A nanobody against a response regulator receiver protein from Arcanobacterium haemolyticum

The surface covered by this nanobody was a mixed one. On the target, a response regulator receiver protein from Arcanobacterium haemolyticum, it took in a charged loop leading into a hydrophobic strand, the helices on either side, and a second, acidic loop nearby. All structures here were computed, and every effect on binding was inferred from the modelled interfaces, not measured.

Target sequence: MDTTKKILVYSDNSDVRESVKRAVGRKVGHTSTPIEWVEGATPDGTILKIREAEEACEPFDLLILDAETPKLGGIGLGKMVRDEINEEIPYIVLIARPQDEWLARVARPEAILNYPTDLPQLTTSVESLIG

Starting nanobody sequence: EVQLVESGGGLVQAGGSLGLSCSASGLTLSRGSTGWYRQAPGKQREFVARILLLGQTDYADTVKGRFTISRDNAKNTVYLQMNSLKPEDTAVYYCSSRGGLPGVYWGQGTLVTVSS

In silico complex, binder last:
């Protein structure tokens, strides 16, 4: 049985994407469940990847969305995926400043974390949501 | 089997208070977000309140300051405390959660009627 979890990390900043992958690792928390990482760097490229996964009947298990991404930030992307693609995909929004939490709540994510301050908590959040 | 059961609905006079509960079996509410939604006759279902994985809360503008969502992890239950109720709050209230499972699950709803 395929137990691999597919996670997309969305940010135009490769340091953010690498830090997220490093913090979470190759397994879901303390489980033996492997993670298949997919990176999204641009709005259009990321949306295409999400839609292609839906068409293949292999939707992402979790999205990790950087609110600071230009053109369409993680808040806007999360809303778009929920409203237009698949309302069942959970997502986490990363914000740069604690005072932006109120704005991130509009996207109705599963969790809101401050980047990079809350990176240690990201691992436990991933395990809770998809572990 | 996954089951969300709302309770606490009823008839209340305007200005009054009412507490709703959403009890879960087959999923763990603390492993994901849980939300309350409501639907009045002839209207679309609308967002009311949501408690996130880490305990952050969010409310519709129409209920801010009057409603409070909370979660009791030990009882696997989410609550909606509704104060200063108005006739416009009359609706069937639904609980929704994913609880660490694929997909989103819904309860059957509980009716709240606010008389003027």
């Amino acid at each position: 049985m395929d137990t691999t979890k597919k996670i997309l990390v969305y940010s135009d900043n490769s340091d953010v994407r690498e830090s997220v992958k490093r913090a979470v690792g190759r397994k879901v928390g303390h489980t033996s469940t492997p993670i298949e990482w997919v990176e999204g760097a641009t709005p259009d490229g990321t949306i295409l990847k999400i839609r292609e996964a839906e068409e293949a009947c292999e939707p992402f298990d979790l999205l990790i969305l950087d609110a600071e991404t230009p053109k369409l930030g993680g808040i806007g992307l999360g809303k778009m995926v929920r409203d237009e693609i698949n309302e069942e995909i959970p997502y986490i929004v990363l914000i740069a400043r604690p005072q932006d939490e109120w704005l991130a709540r509009v996207a109705r994510p599963e969790a809101i974390l401050n980047y990079p301050t809350d990176l240690p908590q990201l691992t436990t959040s991933v395990e809770s949501l998809i572990g | 089997e996954v089951q969300l059961v709302e309770s606490g609905g009823g008839l209340v006079q305007a200005g009054g208070s009412l507490g709703l509960s959403c009890s879960a079996s087959g999923l763990t509410l603390s492993r994901g977000s849980t939300g309350w939604y409501r639907q009045a006759p002839g209207k679309q279902r609308e967002f009311v309140a949501r408690i996130l994985l880490l305990g952050q809360t969010d409310y519709a503008d129409t209920v801010k300051g009057r409603f409070t969502i909370s979660r009791d992890n030990a009882k696997n239950t989410v609550y909606l405390q509704m104060n200063s109720l108005k006739p416009e709050d009359t609706a069937v209230y639904y609980c929704s959660s994913r609880g660490g499972l694929p997909g989103v699950y819904w309860g059957q709803g509980t009716l709240v009627t606010v008389s003027s």

Residues are numbered sequentially along each chain, not by an antibody scheme. In the starting model, the target's E110 lay at the center of the site, hydrogen-bonded to the binder's S33 and L53 and salt-bridged to its R50 and R98. CDR2 stretched from the target's R105 across the A111 to L113 strand to the helix carrying Q121 and S128. CDR1 reached the end of the target chain, and CDR3 lay against the target's E88. Each trial made one change to the running best.

The first trial, L54V in CDR2, was predicted to diminish binding sharply. Leucine had packed against the target's L113 and Q121, whereas valine reached only Q121. The binder's R31 gained contact with the target's S128, but its R50 lost the salt bridge to E110. Valine is shorter and branches next to the backbone, so it may have both fallen short and disturbed the loop.

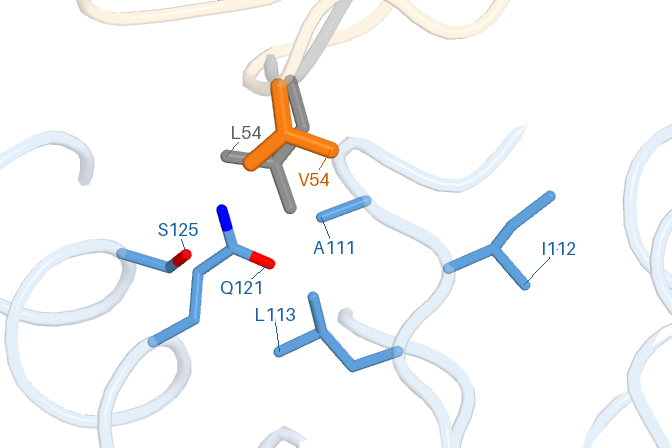
L54V near the target's L113 and Q121, with the old side chain in gray, the new one in orange and target residues in blue. Each close-up shows one of several predicted models, with close polar atoms joined by dashes; the text counts only contacts that most of the models share.

With L52D, also in CDR2, predicted affinity rose. Leucine had rested on the target's P109 and I112, while aspartate lay against E110. The binder's L54 left the target's L113, and its Q56 lost a hydrogen bond to the I112 backbone. These contacts do not explain the gain, though a small polar residue may have suited a spot bordered by charged side chains. The variant became the running best.

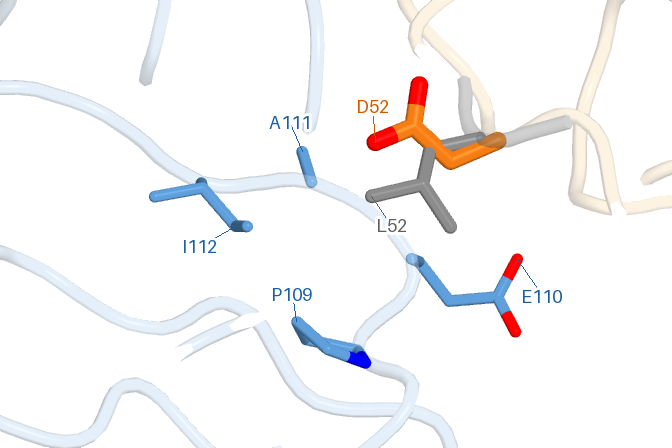
L52D beside the target's P109, E110 and I112.

V104L in CDR3 was computed to be favorable and was carried forward. Valine had touched only the target's E88, and the longer leucine covered E87 as well. The binder's R98 also gained packing on E88 and a hydrogen bond to the E87 backbone. Glutamate has a nonpolar stem, and leucine probably rested on such stems while helping to seat the arginine.

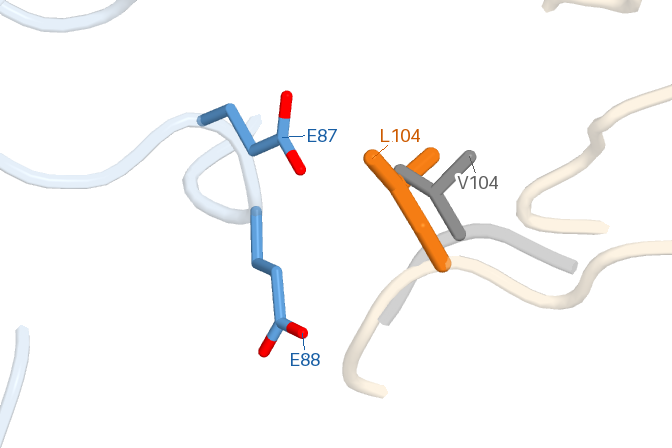
V104L with the target's E87 and E88.

R31I in CDR1 ranked far worse. Arginine had donated hydrogen bonds to the backbone of the target's S128 and G131, where the terminal helix ends. With isoleucine, the complex could not be modelled with confidence. Helix ends expose carbonyl oxygens that welcome a positive hydrogen-bond donor, a role isoleucine cannot fill.

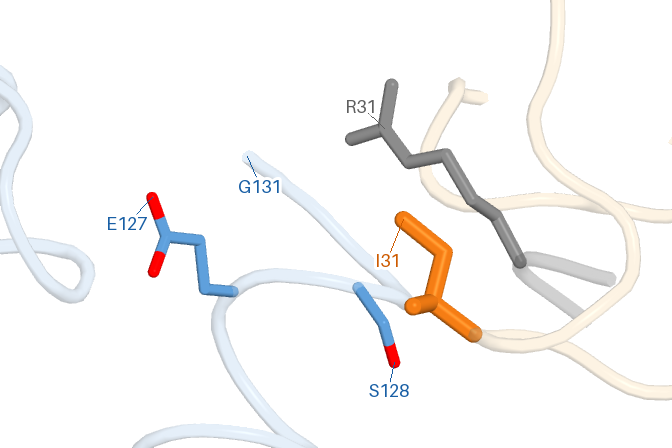
R31I near the target's S128 and G131.

S33R, in the same loop, underperformed severely in silico. Serine had hydrogen-bonded to the target's E110 through both backbone and side chain, and the arginine variant yielded no reliable binding arrangement. Although arginine complements glutamate in charge, it was probably too large for a position so close to the target.

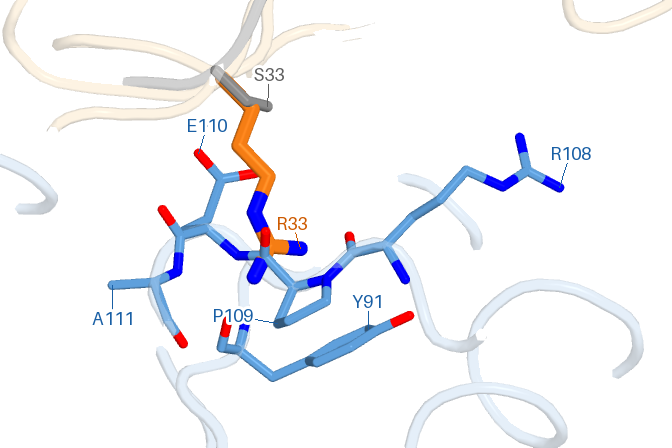
S33R laid onto the earlier design's pose, near the target's R108, P109 and E110.

Predicted affinity fell steeply with G103E in CDR3. Glutamate, like the glycine it replaced, only grazed the target's E88. The visible damage was at the binder's R98, which lost its hydrogen bond to the E87 backbone and its packing on E88 and E110. Adding a side chain may have reshaped CDR3, and a negative charge beside an acidic loop probably made matters worse.

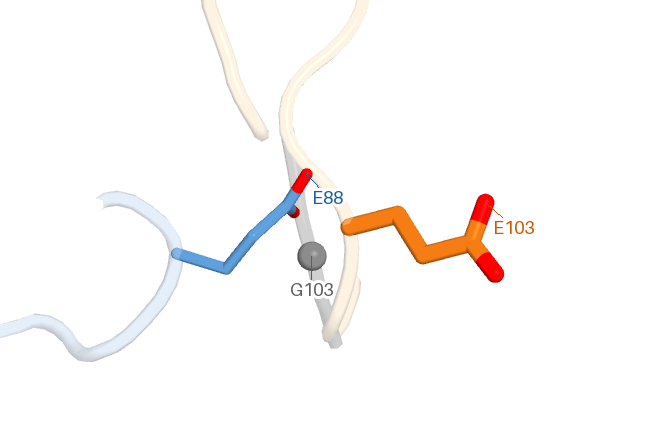
G103E next to the target's E88.

L54G ranked worse than the running best. In that design, leucine packed on the target's A111 and Q121, whereas glycine made only glancing contact with E110. The binder's Q56 picked up the target's E101, but this apparently did not make up for the lost nonpolar surface.

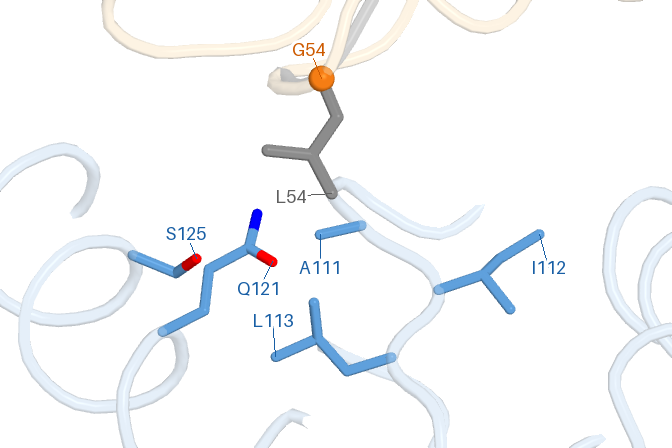
L54G near the target's A111 and Q121.

D52L, which restored the original leucine, was computed to be unfavorable. The residue moved from the target's E110 to I112, and CDR2 recovered its contact with L113 and its hydrogen bonds to the I112 backbone and R105. However, the binder's framework residue F47 came away from R108, and its L104 from E87 and E88. Leucine thus seemed to favor the strand at the expense of other parts of the site, and aspartate stayed.

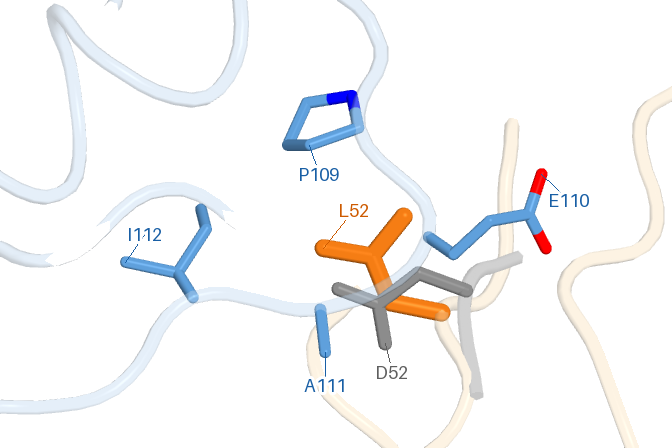
D52L beside the target's E110 and I112.

G103N was predicted to diminish binding. Asparagine, like glycine, hardly met the target's E88, and the binder's R98 gave up the same contacts with E87, E88 and E110 as it had with glutamate. Since asparagine is neutral, charge alone could not account for the cost of replacing this glycine.

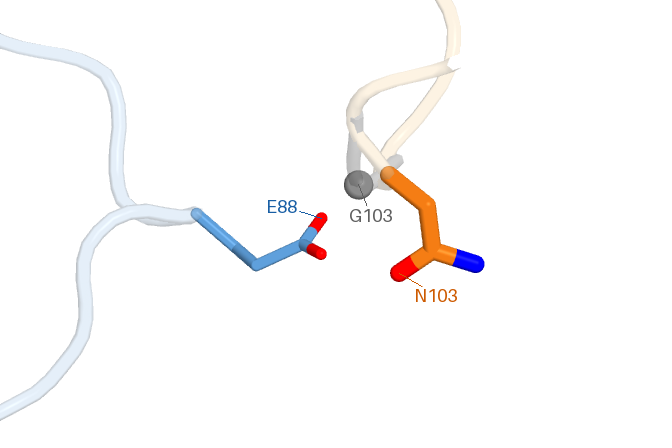
G103N next to the target's E88.

R50Y in CDR2 outperformed the running best in silico and took its place. Arginine had packed on the target's R108 and hydrogen-bonded to the backbone of R108 and P109. Tyrosine kept the packing and the P109 bond and traded the other bond for one to the target's R105, while the binder's R98 lost some packing on E110. A neutral aromatic ring with a hydroxyl plausibly suited two target arginines better than another positive charge did.

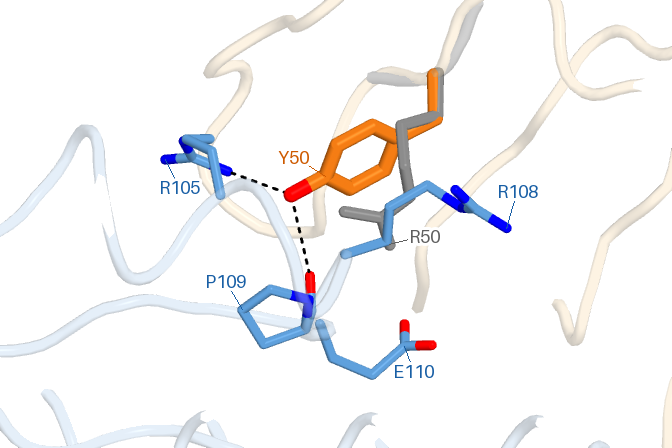
R50Y among the target's R105, R108 and P109.

R31V lowered predicted affinity. Valine packed on the target's S128 but could not reproduce arginine's hydrogen bonds to the S128 and G131 backbone. As with isoleucine, a nonpolar side chain appeared to be a poor substitute at the helix end.

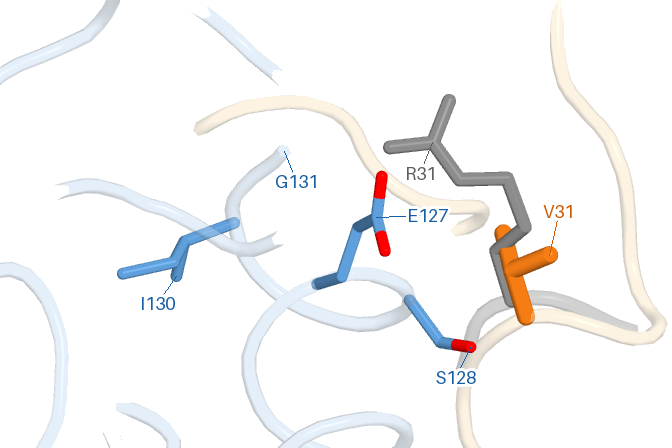
R31V near the target's S128 and G131.

L54Y was computed to be strongly unfavorable. Leucine had fitted against the target's A111 and Q121, but with tyrosine the prediction settled on no trustworthy pose. The rigid ring may have been too bulky for the space between strand and helix.

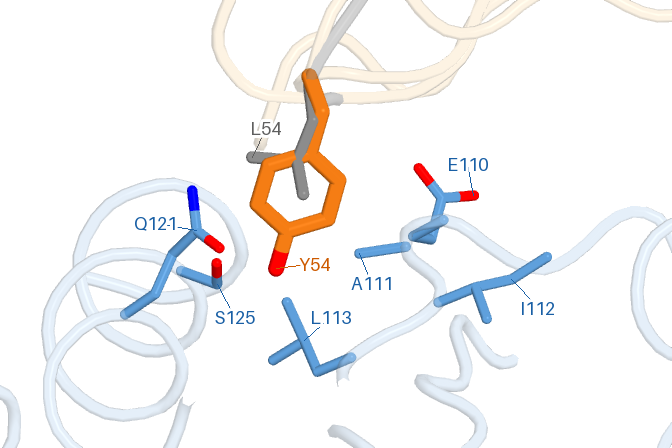
L54Y laid onto the earlier design's pose, near the target's A111, L113 and Q121.

S33E ranked far worse. In place of serine's two hydrogen bonds to the target's E110, it left a complex too uncertain to interpret. Glutamate would bring like charges together, but because arginine had also fared badly, the likelier shared cause was excess length and the loss of a well-placed hydroxyl.

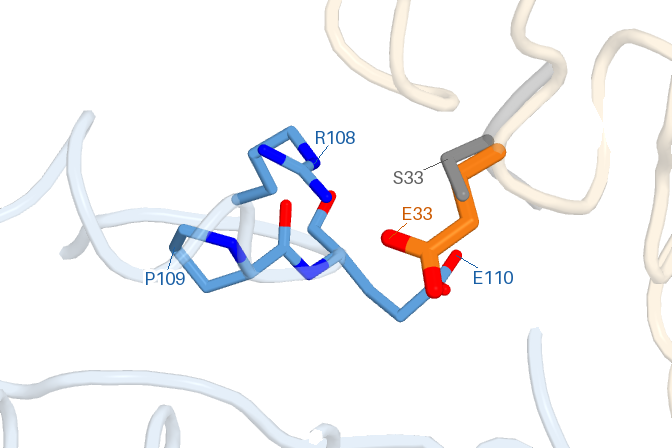
S33E laid onto the earlier design's pose, near the target's R108, P109 and E110.

G103Y underperformed in silico. The ring, like glycine, scarcely reached the target's E88. The binder's L104 gained a backbone hydrogen bond to E88, but its R98 again lost the E87 bond and the packing on E88. Acidic, amide and aromatic replacements had all disturbed R98, suggesting that glycine allowed the loop shape that positioned it.

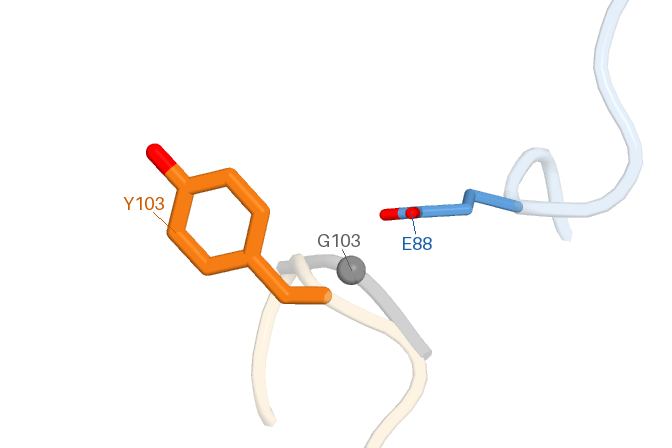
G103Y next to the target's E88.

With R31T, predicted affinity fell. Threonine packed on the target's S128, and the binder's R98 regained packing on E110, but the hydrogen bonds to the S128 and G131 backbone were gone. A hydroxyl on so short a side chain seemingly lacked the reach and charge of arginine.

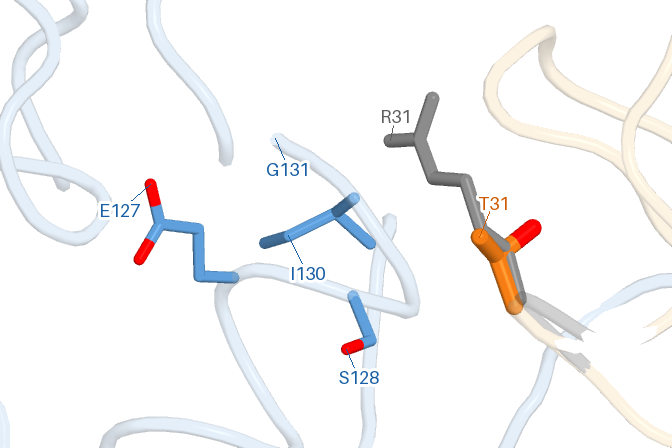
R31T near the target's S128 and G131.

L54N was predicted to weaken binding. Asparagine exchanged leucine's packing on the target's A111 and Q121 for a hydrogen bond to Q121. The binder's L53 took up contact with A111, and its R31 added a backbone hydrogen bond to S128. Asparagine is close to leucine in size, so the result suggested that nonpolar character mattered here as well as shape.

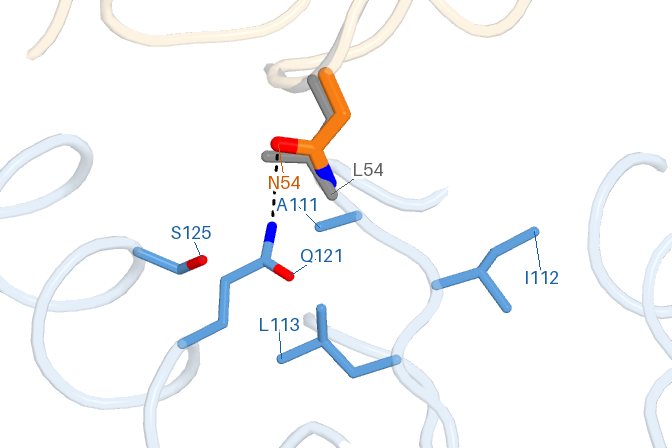
L54N near the target's A111 and Q121.

The best design overall carried L52D + V104L + R50Y. It ranked far better than the start, and its interface was predicted with confidence. In this model the binder's D52 also formed a salt bridge with the target's R105, which may help explain the preference for aspartate.

Final nanobody sequence: EVQLVESGGGLVQAGGSLGLSCSASGLTLSRGSTGWYRQAPGKQREFVAYIDLLGQTDYADTVKGRFTISRDNAKNTVYLQMNSLKPEDTAVYYCSSRGGLPGLYWGQGTLVTVSS

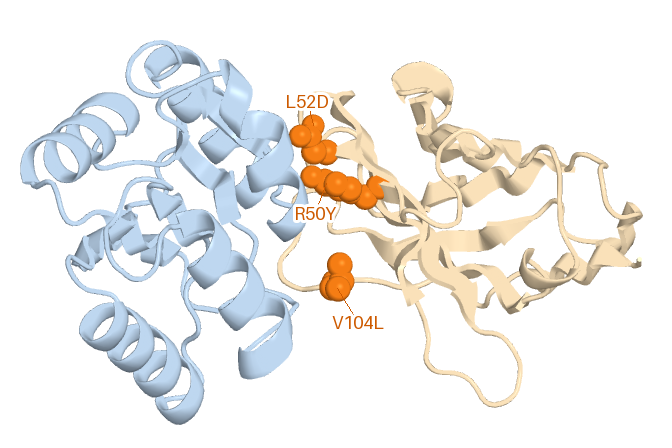
The whole final complex, with the target in pale blue, the binder in pale orange and the side chains that differ from the start as orange spheres.

The predictions favored a binder that surrounded the target's E110, with a small hydroxyl at S33, a backbone hydrogen bond from L53 and a salt bridge from R98, although the last two residues were never varied. Toward the target's R105 and R108, they preferred an aromatic hydrogen-bonder at binder position 50 and aspartate at 52. The target's helix end called for a long, positive donor at binder position 31, the A111 and Q121 patch for leucine at 54, and the E87 and E88 loop for leucine at 104 with glycine beside it at 103.

On the binder, the predictions argued against short or nonpolar residues at 31, long charged ones at 33, smaller, bulkier or polar substitutes at 54, and added side chains at 103, especially an acidic one. They favored judging each change across the whole interface, since a local gain could cost contacts in another loop.